The target is a MerR family transcriptional regulator from Bacillaceae.

Target sequence: MHEKNKDEVVYTLKDTVKLTGLSVDLIRLYEKEFNLQIQRTEGGHRRYNKQNIDLLTEIKKRIQEQNWSYKMINQWLQGEIVPETVEVQSNLEKKVQSLEEKVQELLNRSEKDEQFQLALIQRLDEQGSLIKKLTEKLDHQDKYIENNLEKRDEKLTSAIREISDTKKLIAAAQENLDSKPKGFWSKIFGG

Starting minibinder sequence: MSPAERRIQRAKRRYLRELRRLQREGERTAEAVQEAGSGPEADRLIERLIRLMERAARLMARV

Structure prediction before any mutation:
């Protein structure tokens, strides 16, 4: 229906700042958060009617003077609450916030336990890799010794060199194992 | 192969078998940790995993 004369007086954004006492940023935020129906020109410029001004002023009063949350404003706009229940809603909001904080604390603790478990499993995988490398080195030494008795001096010289190399790998592996922060292990045993 | 070399070979095989056994037990224990998630059962399994890893590390250090 093409209704006439409903919104004959219109205001610019600048005018609306003066009339409501809200900043440009707050007017835009309230428009977005509360899905306000603001007319626009063909150039995209906002045009506010009297109903828009009155609504922004009431939202401002409830948020700034009466400490309503954005959720409570939306409920009010949907007809779900009335101003007289604000004090009761505020106490309930405080209790919900306290519960949410406790839940977040429990989730953070669970996340730290998971991070610790994953780090421990990663260390287990690293140790498995070192065991594999050690196995390969020792099997290589065995094959040298088994294959040719007439070259015993050459095999002994090569085995000594390989043992020296293996000791270097083991020493490097032990240094890596010892490099973890003590707090890591203390958390495990601290229980 | 000389008797001395045979003794060295048996010692190496026993050593490697024990290392692999500890690693496999650690891997099974890690799976149980992940299935338990958190709580007293997970904590007990984590302590076991750490002991297994420490035993393997000490055994590797003896070489």
């Amino acid at each position: 229906m093409h209704e006439k004369n409903k919104d004959e007086v219109v205001y610019t954004l600048k005018d609306t700042v003066k009339l409501t006492g809200l900043s440009v940023d707050l007017i835009r935020l309230y428009e977005k958060e509360f899905n306000l129906q603001i007319q626009r020109t063909e150039g995209g410029h906002r045009r506010y009617n009297k109903q828009n001004i009155d609504l922004l002023t009431e939202i401002k009063k409830r948020i700034q003077e009466q400490n309503w949350s954005y959720k409570m404003i939306n409920q009010w706009l949907q007809g779900e609450i009335v101003p007289e229940t604000v004090e009761v809603q505020s106490n309930l909001e405080k209790k919900v916030q306290s519960l949410e904080e406790k839940v977040q604390e429990l989730l953070n603790r669970s996340e730290k336990d998971e991070q610790f478990q994953l780090a421990l499993i990663q260390r287990l995988d690293e140790q498995g890799s070192l065991i594999k490398k050690l196995t390969e080195k020792l099997d290589h030494q065995d094959k040298y010794i088994e294959n040719n008795l007439e070259k015993r001096d050459e095999k002994l010289t090569s085995a000594i060199r390989e043992i020296s190399d293996t000791k270097k790998l083991i020493a490097a592996a032990q240094e890596n194992l010892d490099s973890k922060p003590k707090g890591f292990w203390s958390k495990i045993f601290g229980g | 192969m000389s008797p001395a070399e045979r003794r060295i070979q048996r010692a190496k095989r026993r050593y490697l078998r024990e290392l692999r056994r500890l690693q496999r037990e650690g891997e099974r224990t890690a799976e149980a940790v992940q299935e338990a998630g958190s709580g007293p059962e997970a904590d007990r399994l984590i302590e076991r995993l750490i002991r297994l890893m420490e035993r393997a590390a000490r055994l590797m250090a003896r070489v």

All structures and binding outcomes here are predictions from modeled target–binder complexes, not measurements.

## Candidate 1: S38Y and M53Y

In the starting binder, the first parent, loop residue Ser38 grazes target Asp113, while Met53 on helix 2 rests against target Leu120, Arg123 and Leu124. In the S38Y/M53Y variant, the predicted interaction with the target is weakened, and the parent stays. The variant cannot be placed reliably on the target. A rigid ring may fit poorly where flexible methionine sat, but either edit could be responsible.

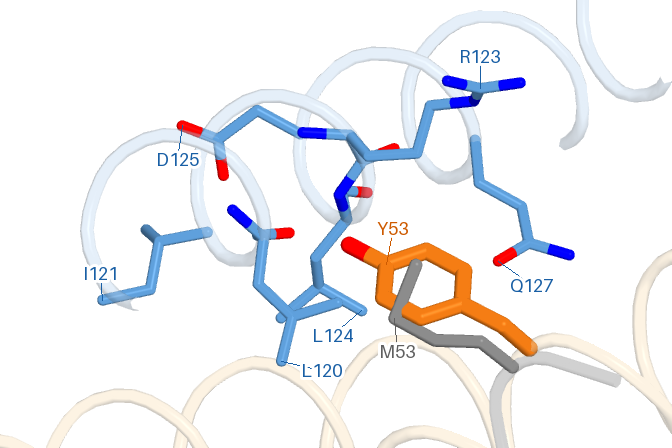
M53Y is laid onto the parent's pose near target Leu120, Arg123 and Leu124, with the old side chain gray, the new one orange and target residues blue. The close-ups each come from a single predicted structure, whose polar contacts are dashed; a bond that most other predictions lack is treated as absent in the text.

## Candidate 2: V33Y and M53N

Binder Val33, on helix 1, touches target Gln117, and binder Met53 lies against target Leu120, Arg123 and Leu124. With V33Y and M53N, predicted affinity falls, so neither is kept. No dependable binding geometry emerges. Asparagine is probably too short and polar to cover the leucines, though the added bulk at position 33 may also matter.

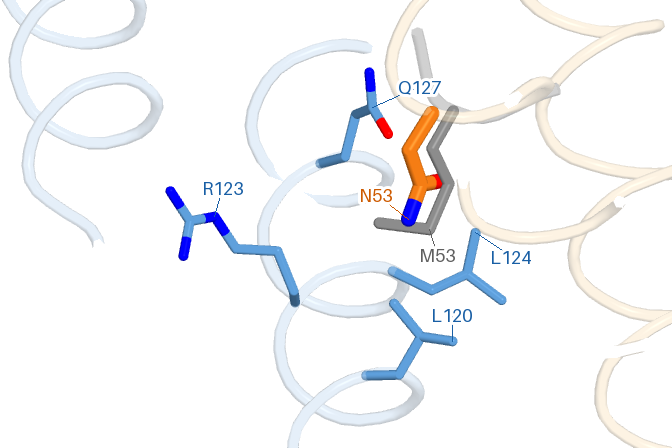
M53N is overlaid on the parent's pose beside target Leu120, Arg123, Leu124 and Gln127.

## Candidate 3: E54L

Glu54, on binder helix 2, has no lasting contact with the target. All told, the E54L variant is predicted to bind more strongly, and it becomes the parent.

Leu54 meets target Val103, and the binder repositions. Its Ile46, Ile50 and Met53 gain contacts with target Lys112, Leu107 and Val103 respectively, while its Met60 leaves target Gln127. Replacing a charge with a nonpolar side chain likely lets helix 2 settle against the hydrophobic patch around Val103.

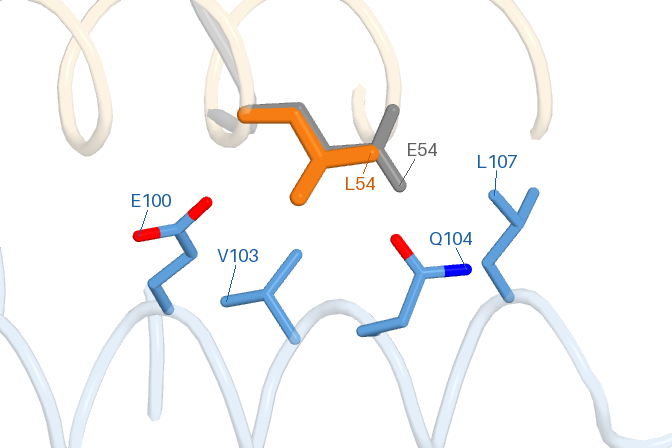
E54L is shown in the new pose with target Glu100, Val103, Gln104 and Leu107.

## Candidate 4: I50A and L54Q

Binder Ile50 contacts target Leu107 and Leu120, and binder Leu54, a turn further along, covers target Val103. Modeled binding of the I50A/L54Q variant is weaker than that of the parent, which is retained.

In a shifted pose, Ala50 only brushes target Leu107 and Phe189, and Gln54 lies against Phe189. Binder Arg51 reaches target Trp185, but binder Met53 loses target Val103 and binder Arg58 loses its salt bridge to target Glu100. Together the edits seem to remove nonpolar surface that holds helix 2 in place.

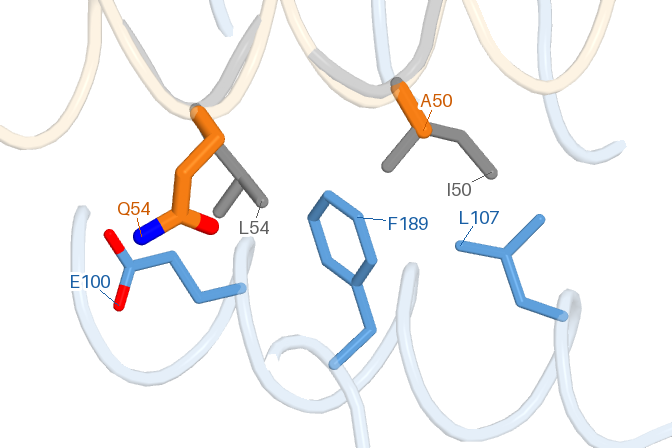
I50A and L54Q appear in the new pose with target Glu100, Leu107 and Phe189.

## Candidate 5: Y15I

Tyr15, on binder helix 1, leans on target Leu134 and Leu138. For the Y15I variant, the computed strength of binding grows, and the edit is carried forward.

Ile15 itself makes no persistent contact. Instead, binder Arg13, Leu16 and Met60 pick up target Leu138, Leu134 and Gln127 respectively. Met60 lets go of target Leu130, and binder Lys12 loses its salt bridge to target Asp142. Removing the ring may give neighboring side chains room to fit, but the contacts do not clearly explain the gain.

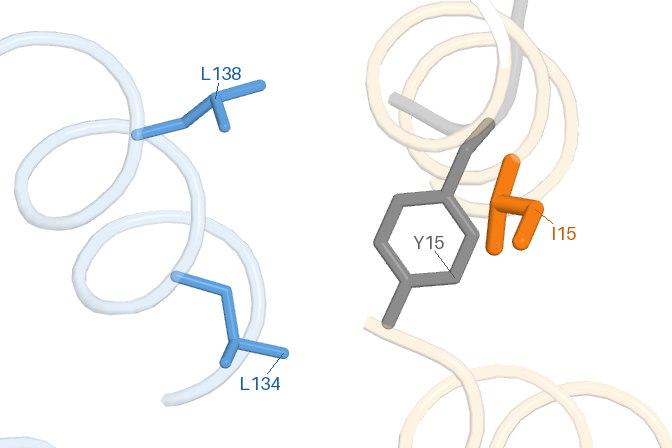
Y15I is shown beside target Leu134 and Leu138.

## Candidate 6: L16W

Leu16, on binder helix 1, sits among target Leu134, Thr135 and Leu138. In the L16W variant, the modeled interaction is weakened, so leucine stays. Trp16 keeps both leucines but not Thr135, and the binder moves: its Met60 gains target Leu130 and its Val63 loses target Leu134. The indole is probably too large for this site.

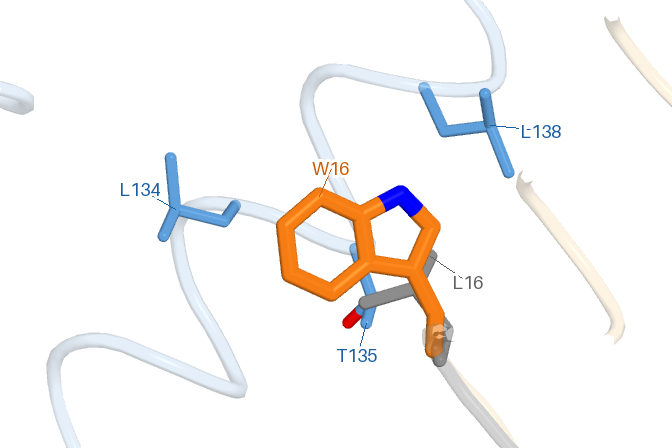
L16W is drawn in the new pose with target Leu134, Thr135 and Leu138.

## Candidate 7: M53Y and A56L

Binder Met53 now contacts target Val103, Leu120, Arg123, Leu124 and Gln127, and its helix 2 neighbor Ala56 also touches Gln127. With M53Y and A56L, predicted affinity falls sharply, and both are dropped. The model finds no trustworthy placement for the variant. Enlarging two nearby side chains may overfill a closely fitted part of the interface.

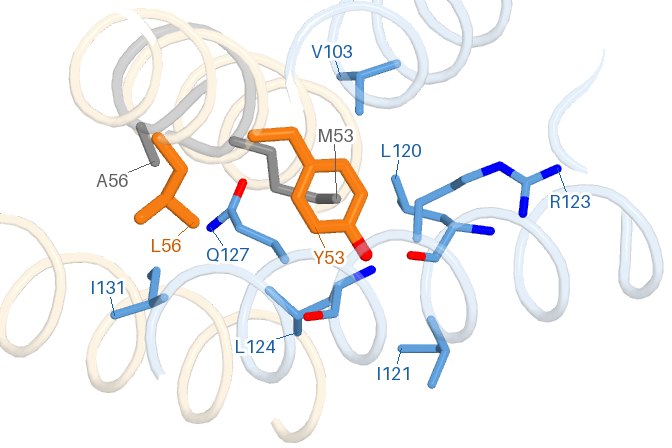
M53Y and A56L are laid onto the parent's pose among target Val103, Leu120, Arg123, Leu124 and Gln127.

## Candidate 8: L49N

Leu49, on binder helix 2, nestles against target Leu120 and Leu124. The L49N variant is predicted to bind far more weakly, leaving the parent unchanged. Its position on the target is uncertain. Asparagine is not much smaller than leucine, so the likely cost is polarity: an amide facing leucine side chains finds no hydrogen-bond partner there.

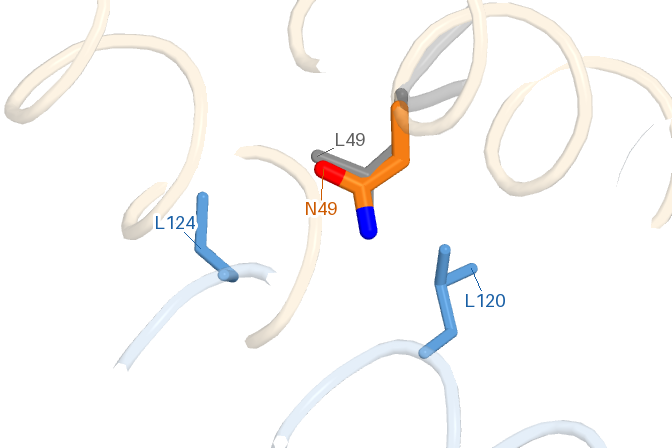
L49N is overlaid on the parent's pose next to target Leu120 and Leu124.

## Candidate 9: Q9Y

Gln9, early in binder helix 1, touches target Leu138 and hydrogen-bonds to target Asp142. Computed binding of the Q9Y variant is on par with that of the parent, and the edit is not adopted. Tyr9 keeps both interactions and also rests against Asp142, while binder Arg13 loses its salt bridge to that residue. The gain and loss may cancel.

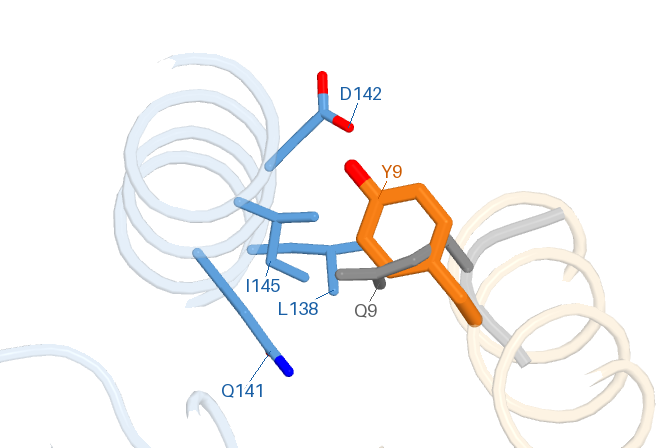
Q9Y is shown with target Leu138, Gln141, Asp142 and Ile145.

## Candidate 10: Q9R and G26A

Binder Gln9 engages target Leu138 and Asp142, whereas Gly26, further along helix 1, only skims target Leu124. For the Q9R/G26A variant, the predicted strength of binding stays about level, and the parent remains.

Arg9 forms a salt bridge with Asp142 but gives up Leu138. Ala26 still only skims Leu124, which binder Glu27 now touches. Position 9 appears to accept various side chains that can donate a hydrogen bond to the aspartate.

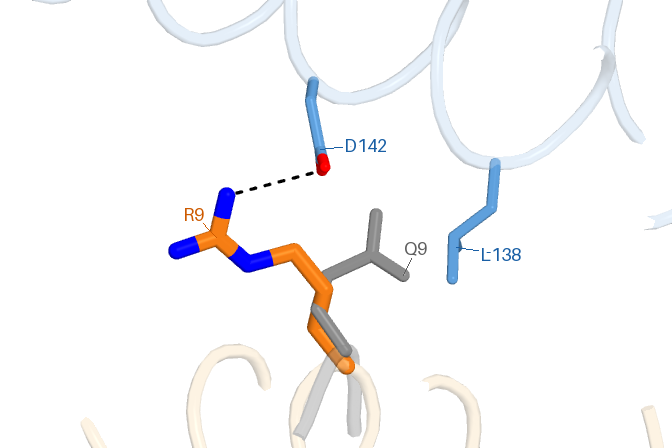
Q9R appears in the variant's pose with target Leu138 and Asp142.

## Candidate 11: Q23H and I50A

Gln23, on binder helix 1, hydrogen-bonds to the target's Gln127 and Leu124 backbone and lies over its Gly128 and Ile131. Binder Ile50 contacts target Leu107 and Leu120. In the Q23H/I50A variant, the predicted interaction is roughly preserved, and the parent is kept.

His23 retains the bond to Gln127 and sits against Leu124, Gly128 and Ile131. Ala50 reaches only Leu107, and binder Met60 leaves Gln127. Both edits may be tolerated, or one may offset the other.

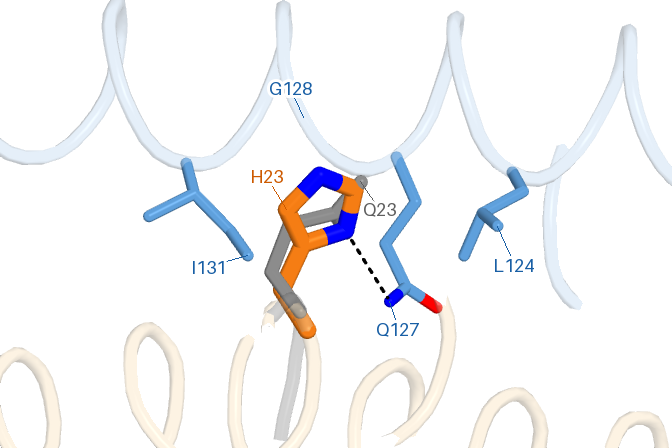
Q23H is shown with target Leu124, Gln127, Gly128 and Ile131.

## Candidate 12: Q23H and A57L

Binder Gln23 again starts against target Leu124, Gln127, Gly128 and Ile131, while Ala57 on helix 2 touches only target Glu100. With Q23H and A57L, predicted affinity rises, and both pass into the new parent.

His23 makes the same contacts as in candidate 11. Leu57 extends to target Leu99 and Val103 as well as Glu100, and binder Met60 gains target Leu130. Fuller coverage of the Val103 patch is a plausible reason, although neither edit is tested alone.

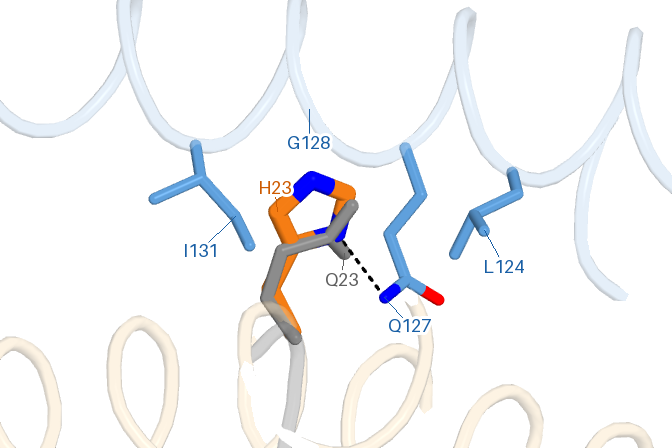
Q23H is drawn among target Leu124, Gln127, Gly128 and Ile131.

## Candidate 13: R58S

Arg58, on binder helix 2, forms a salt bridge with target Glu100. All told, the R58S variant is expected to bind about as well as the parent, so arginine stays. Ser58 has no stable target partner, while the backbone of binder Val63 gains a hydrogen bond to target Lys137. The salt bridge may contribute little, or the new bond may compensate.

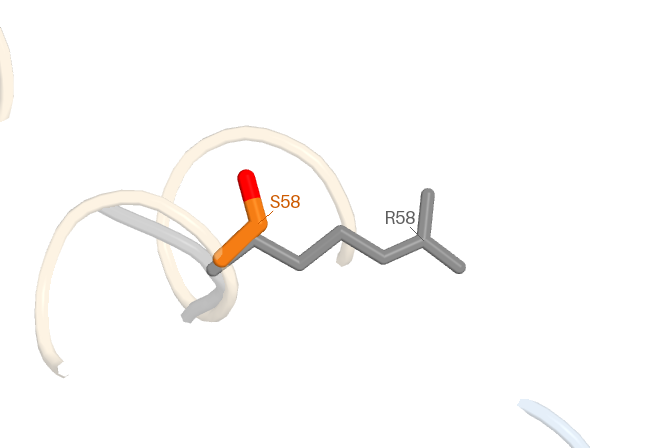
R58S is shown in the variant's pose, with no target residue near enough to draw.

## Candidate 14: L16T and V33A

On binder helix 1, Leu16 contacts target Thr135 and Leu138, and Val33 contacts target Gln117. Predicted binding of the L16T/V33A variant is much weaker than that of the parent, and the edits are discarded. No reliable complex results. Trimming nonpolar surface at widely separated points may loosen the whole helix, but each edit's share is unknown.

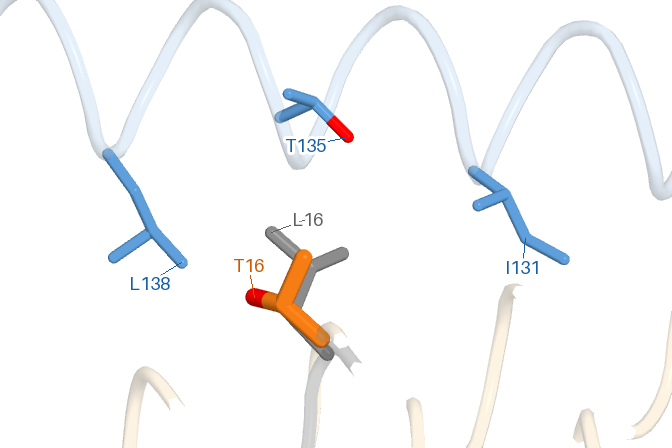
L16T is laid onto the parent's pose near target Ile131, Thr135 and Leu138.

## Candidate 15: R13K and M53Y

Arg13, on binder helix 1, pairs with target Asp142, and binder Met53 touches target Val103, Leu120, Arg123, Leu124 and Gln127. For the R13K/M53Y variant, the computed strength of binding shrinks greatly, and the parent stands.

Lys13 keeps the salt bridge. Tyr53 loses Leu120 and adds a backbone hydrogen bond to Gln127. As the binder shifts, its Gln34 gains target Ile121, but its His23 no longer bonds to Gln127, its Ile46 leaves Leu120 and its Leu57 leaves Val103. Tyrosine may be wedging the surfaces apart, consistent with candidates 1 and 7, though none isolates it.

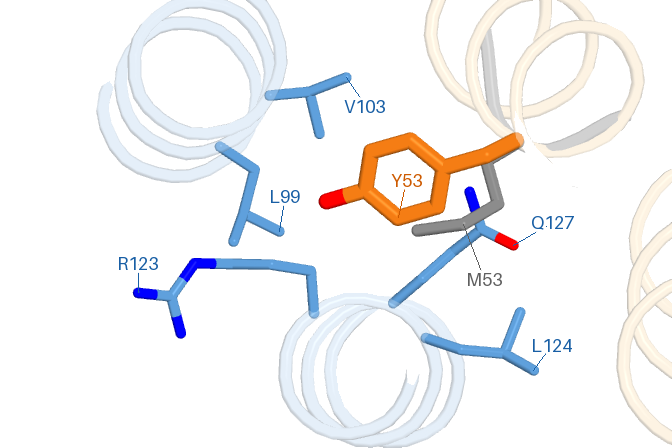
M53Y appears in the new pose with target Leu99, Val103, Arg123, Leu124 and Gln127.

## Candidate 16: A30I and M53L

Ala30, on binder helix 1, lightly contacts target Ile121 and Leu124, while binder Met53 spans target Val103, Leu120, Arg123, Leu124 and Gln127. In the A30I/M53L variant, the modeled interaction is essentially preserved, and neither edit is taken up.

Ile30 fits more closely against Ile121 and Leu124. Leu53 loses Leu120 but gains a backbone hydrogen bond to Gln127, and binder Arg13 bonds to the backbone of target Leu138. In exchange, binder His23 loses its bond to Gln127, and binder Ile46 and Leu49 leave target Gln117 and Leu124 respectively. An aliphatic replacement at position 53 seems tolerable, at least in this pairing.

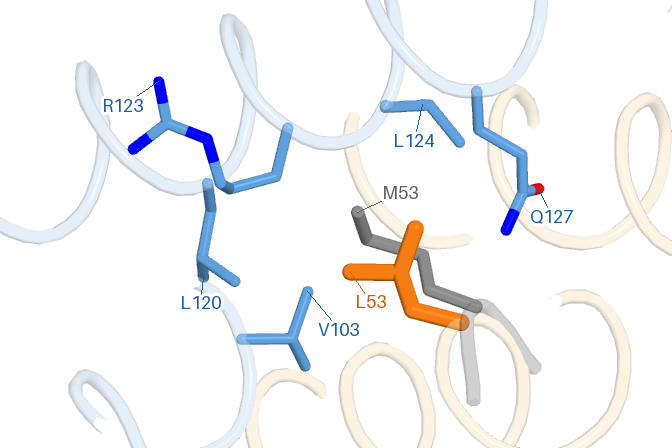
M53L is shown with target Val103, Leu120, Arg123, Leu124 and Gln127.

## Candidate 17: A11R and I50L

Ala11, on binder helix 1, has no regular target contact, and binder Ile50 touches target Leu107 and Leu120. With A11R and I50L, predicted affinity rises, and both are kept.

Leu50 holds both leucines and adds target Leu106. Binder His23 now also rests against target Gln127, while binder Val33 leaves target Gln117. Leucine's different branching may suit this cluster better. Arg11 makes no sustained contact, but an indirect contribution cannot be excluded.

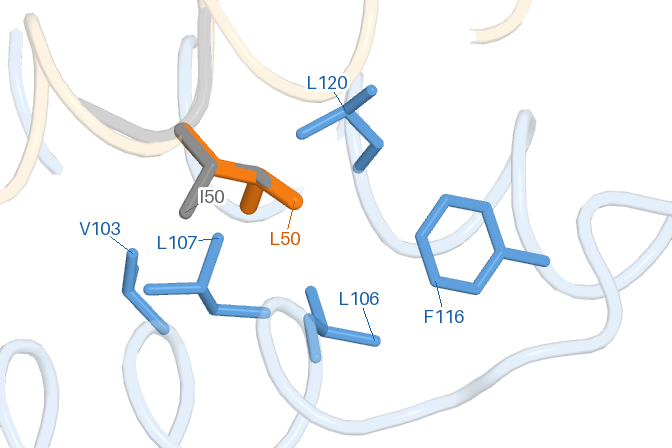
I50L is drawn in the variant's pose with target Val103, Leu106, Leu107, Phe116 and Leu120.

## The resulting design

Candidate 17 is the best design overall and is predicted to bind far more strongly than the start, through a confidently modeled interface. It carries A11R, Y15I, Q23H, I50L, E54L and A57L.

Final sequence: MSPAERRIQRRKRRILRELRRLHREGERTAEAVQEAGSGPEADRLIERLLRLMLRALRLMARV

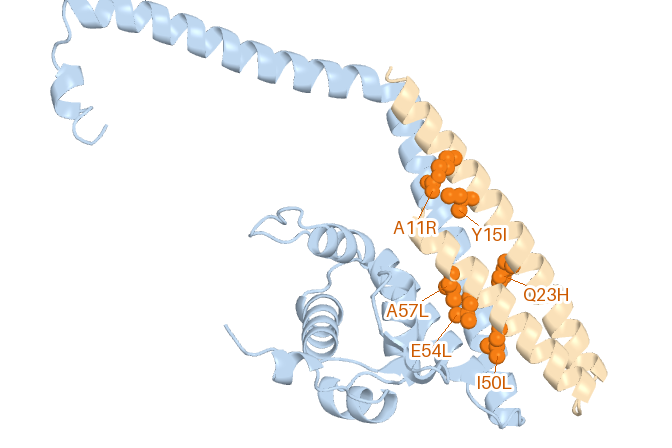
The final complex shows the target in pale blue and the binder in pale orange, with side chains that differ from the start as orange spheres.

## What the target wants from a binder

The predictions favor a continuous aliphatic face on binder helix 2. Leucines at 49 and 50 together cover target Leu106, Leu107, Leu120 and Leu124, and leucines at 54 and 57 cover the patch around target Val103. Position 53 links these surfaces and suits methionine, or possibly leucine. Binder Met60 extends the face to target Leu130, Ile131 and Leu134.

On helix 1, they favor leucine at 16 against target Leu134 and Leu138, isoleucine over tyrosine at 15, and histidine or glutamine at 23 to hydrogen-bond with target Gln127. Binder Arg13 complements target Asp139 and Asp142, while positions 9 and 58 appear forgiving.

The clearest things to avoid, going by the predictions, are asparagine at 49, glutamate at 54 and tryptophan at 16. Paired edits also argue, less directly, against tyrosine or asparagine at 53, glutamine at 54, and shrinking 16 and 33 together.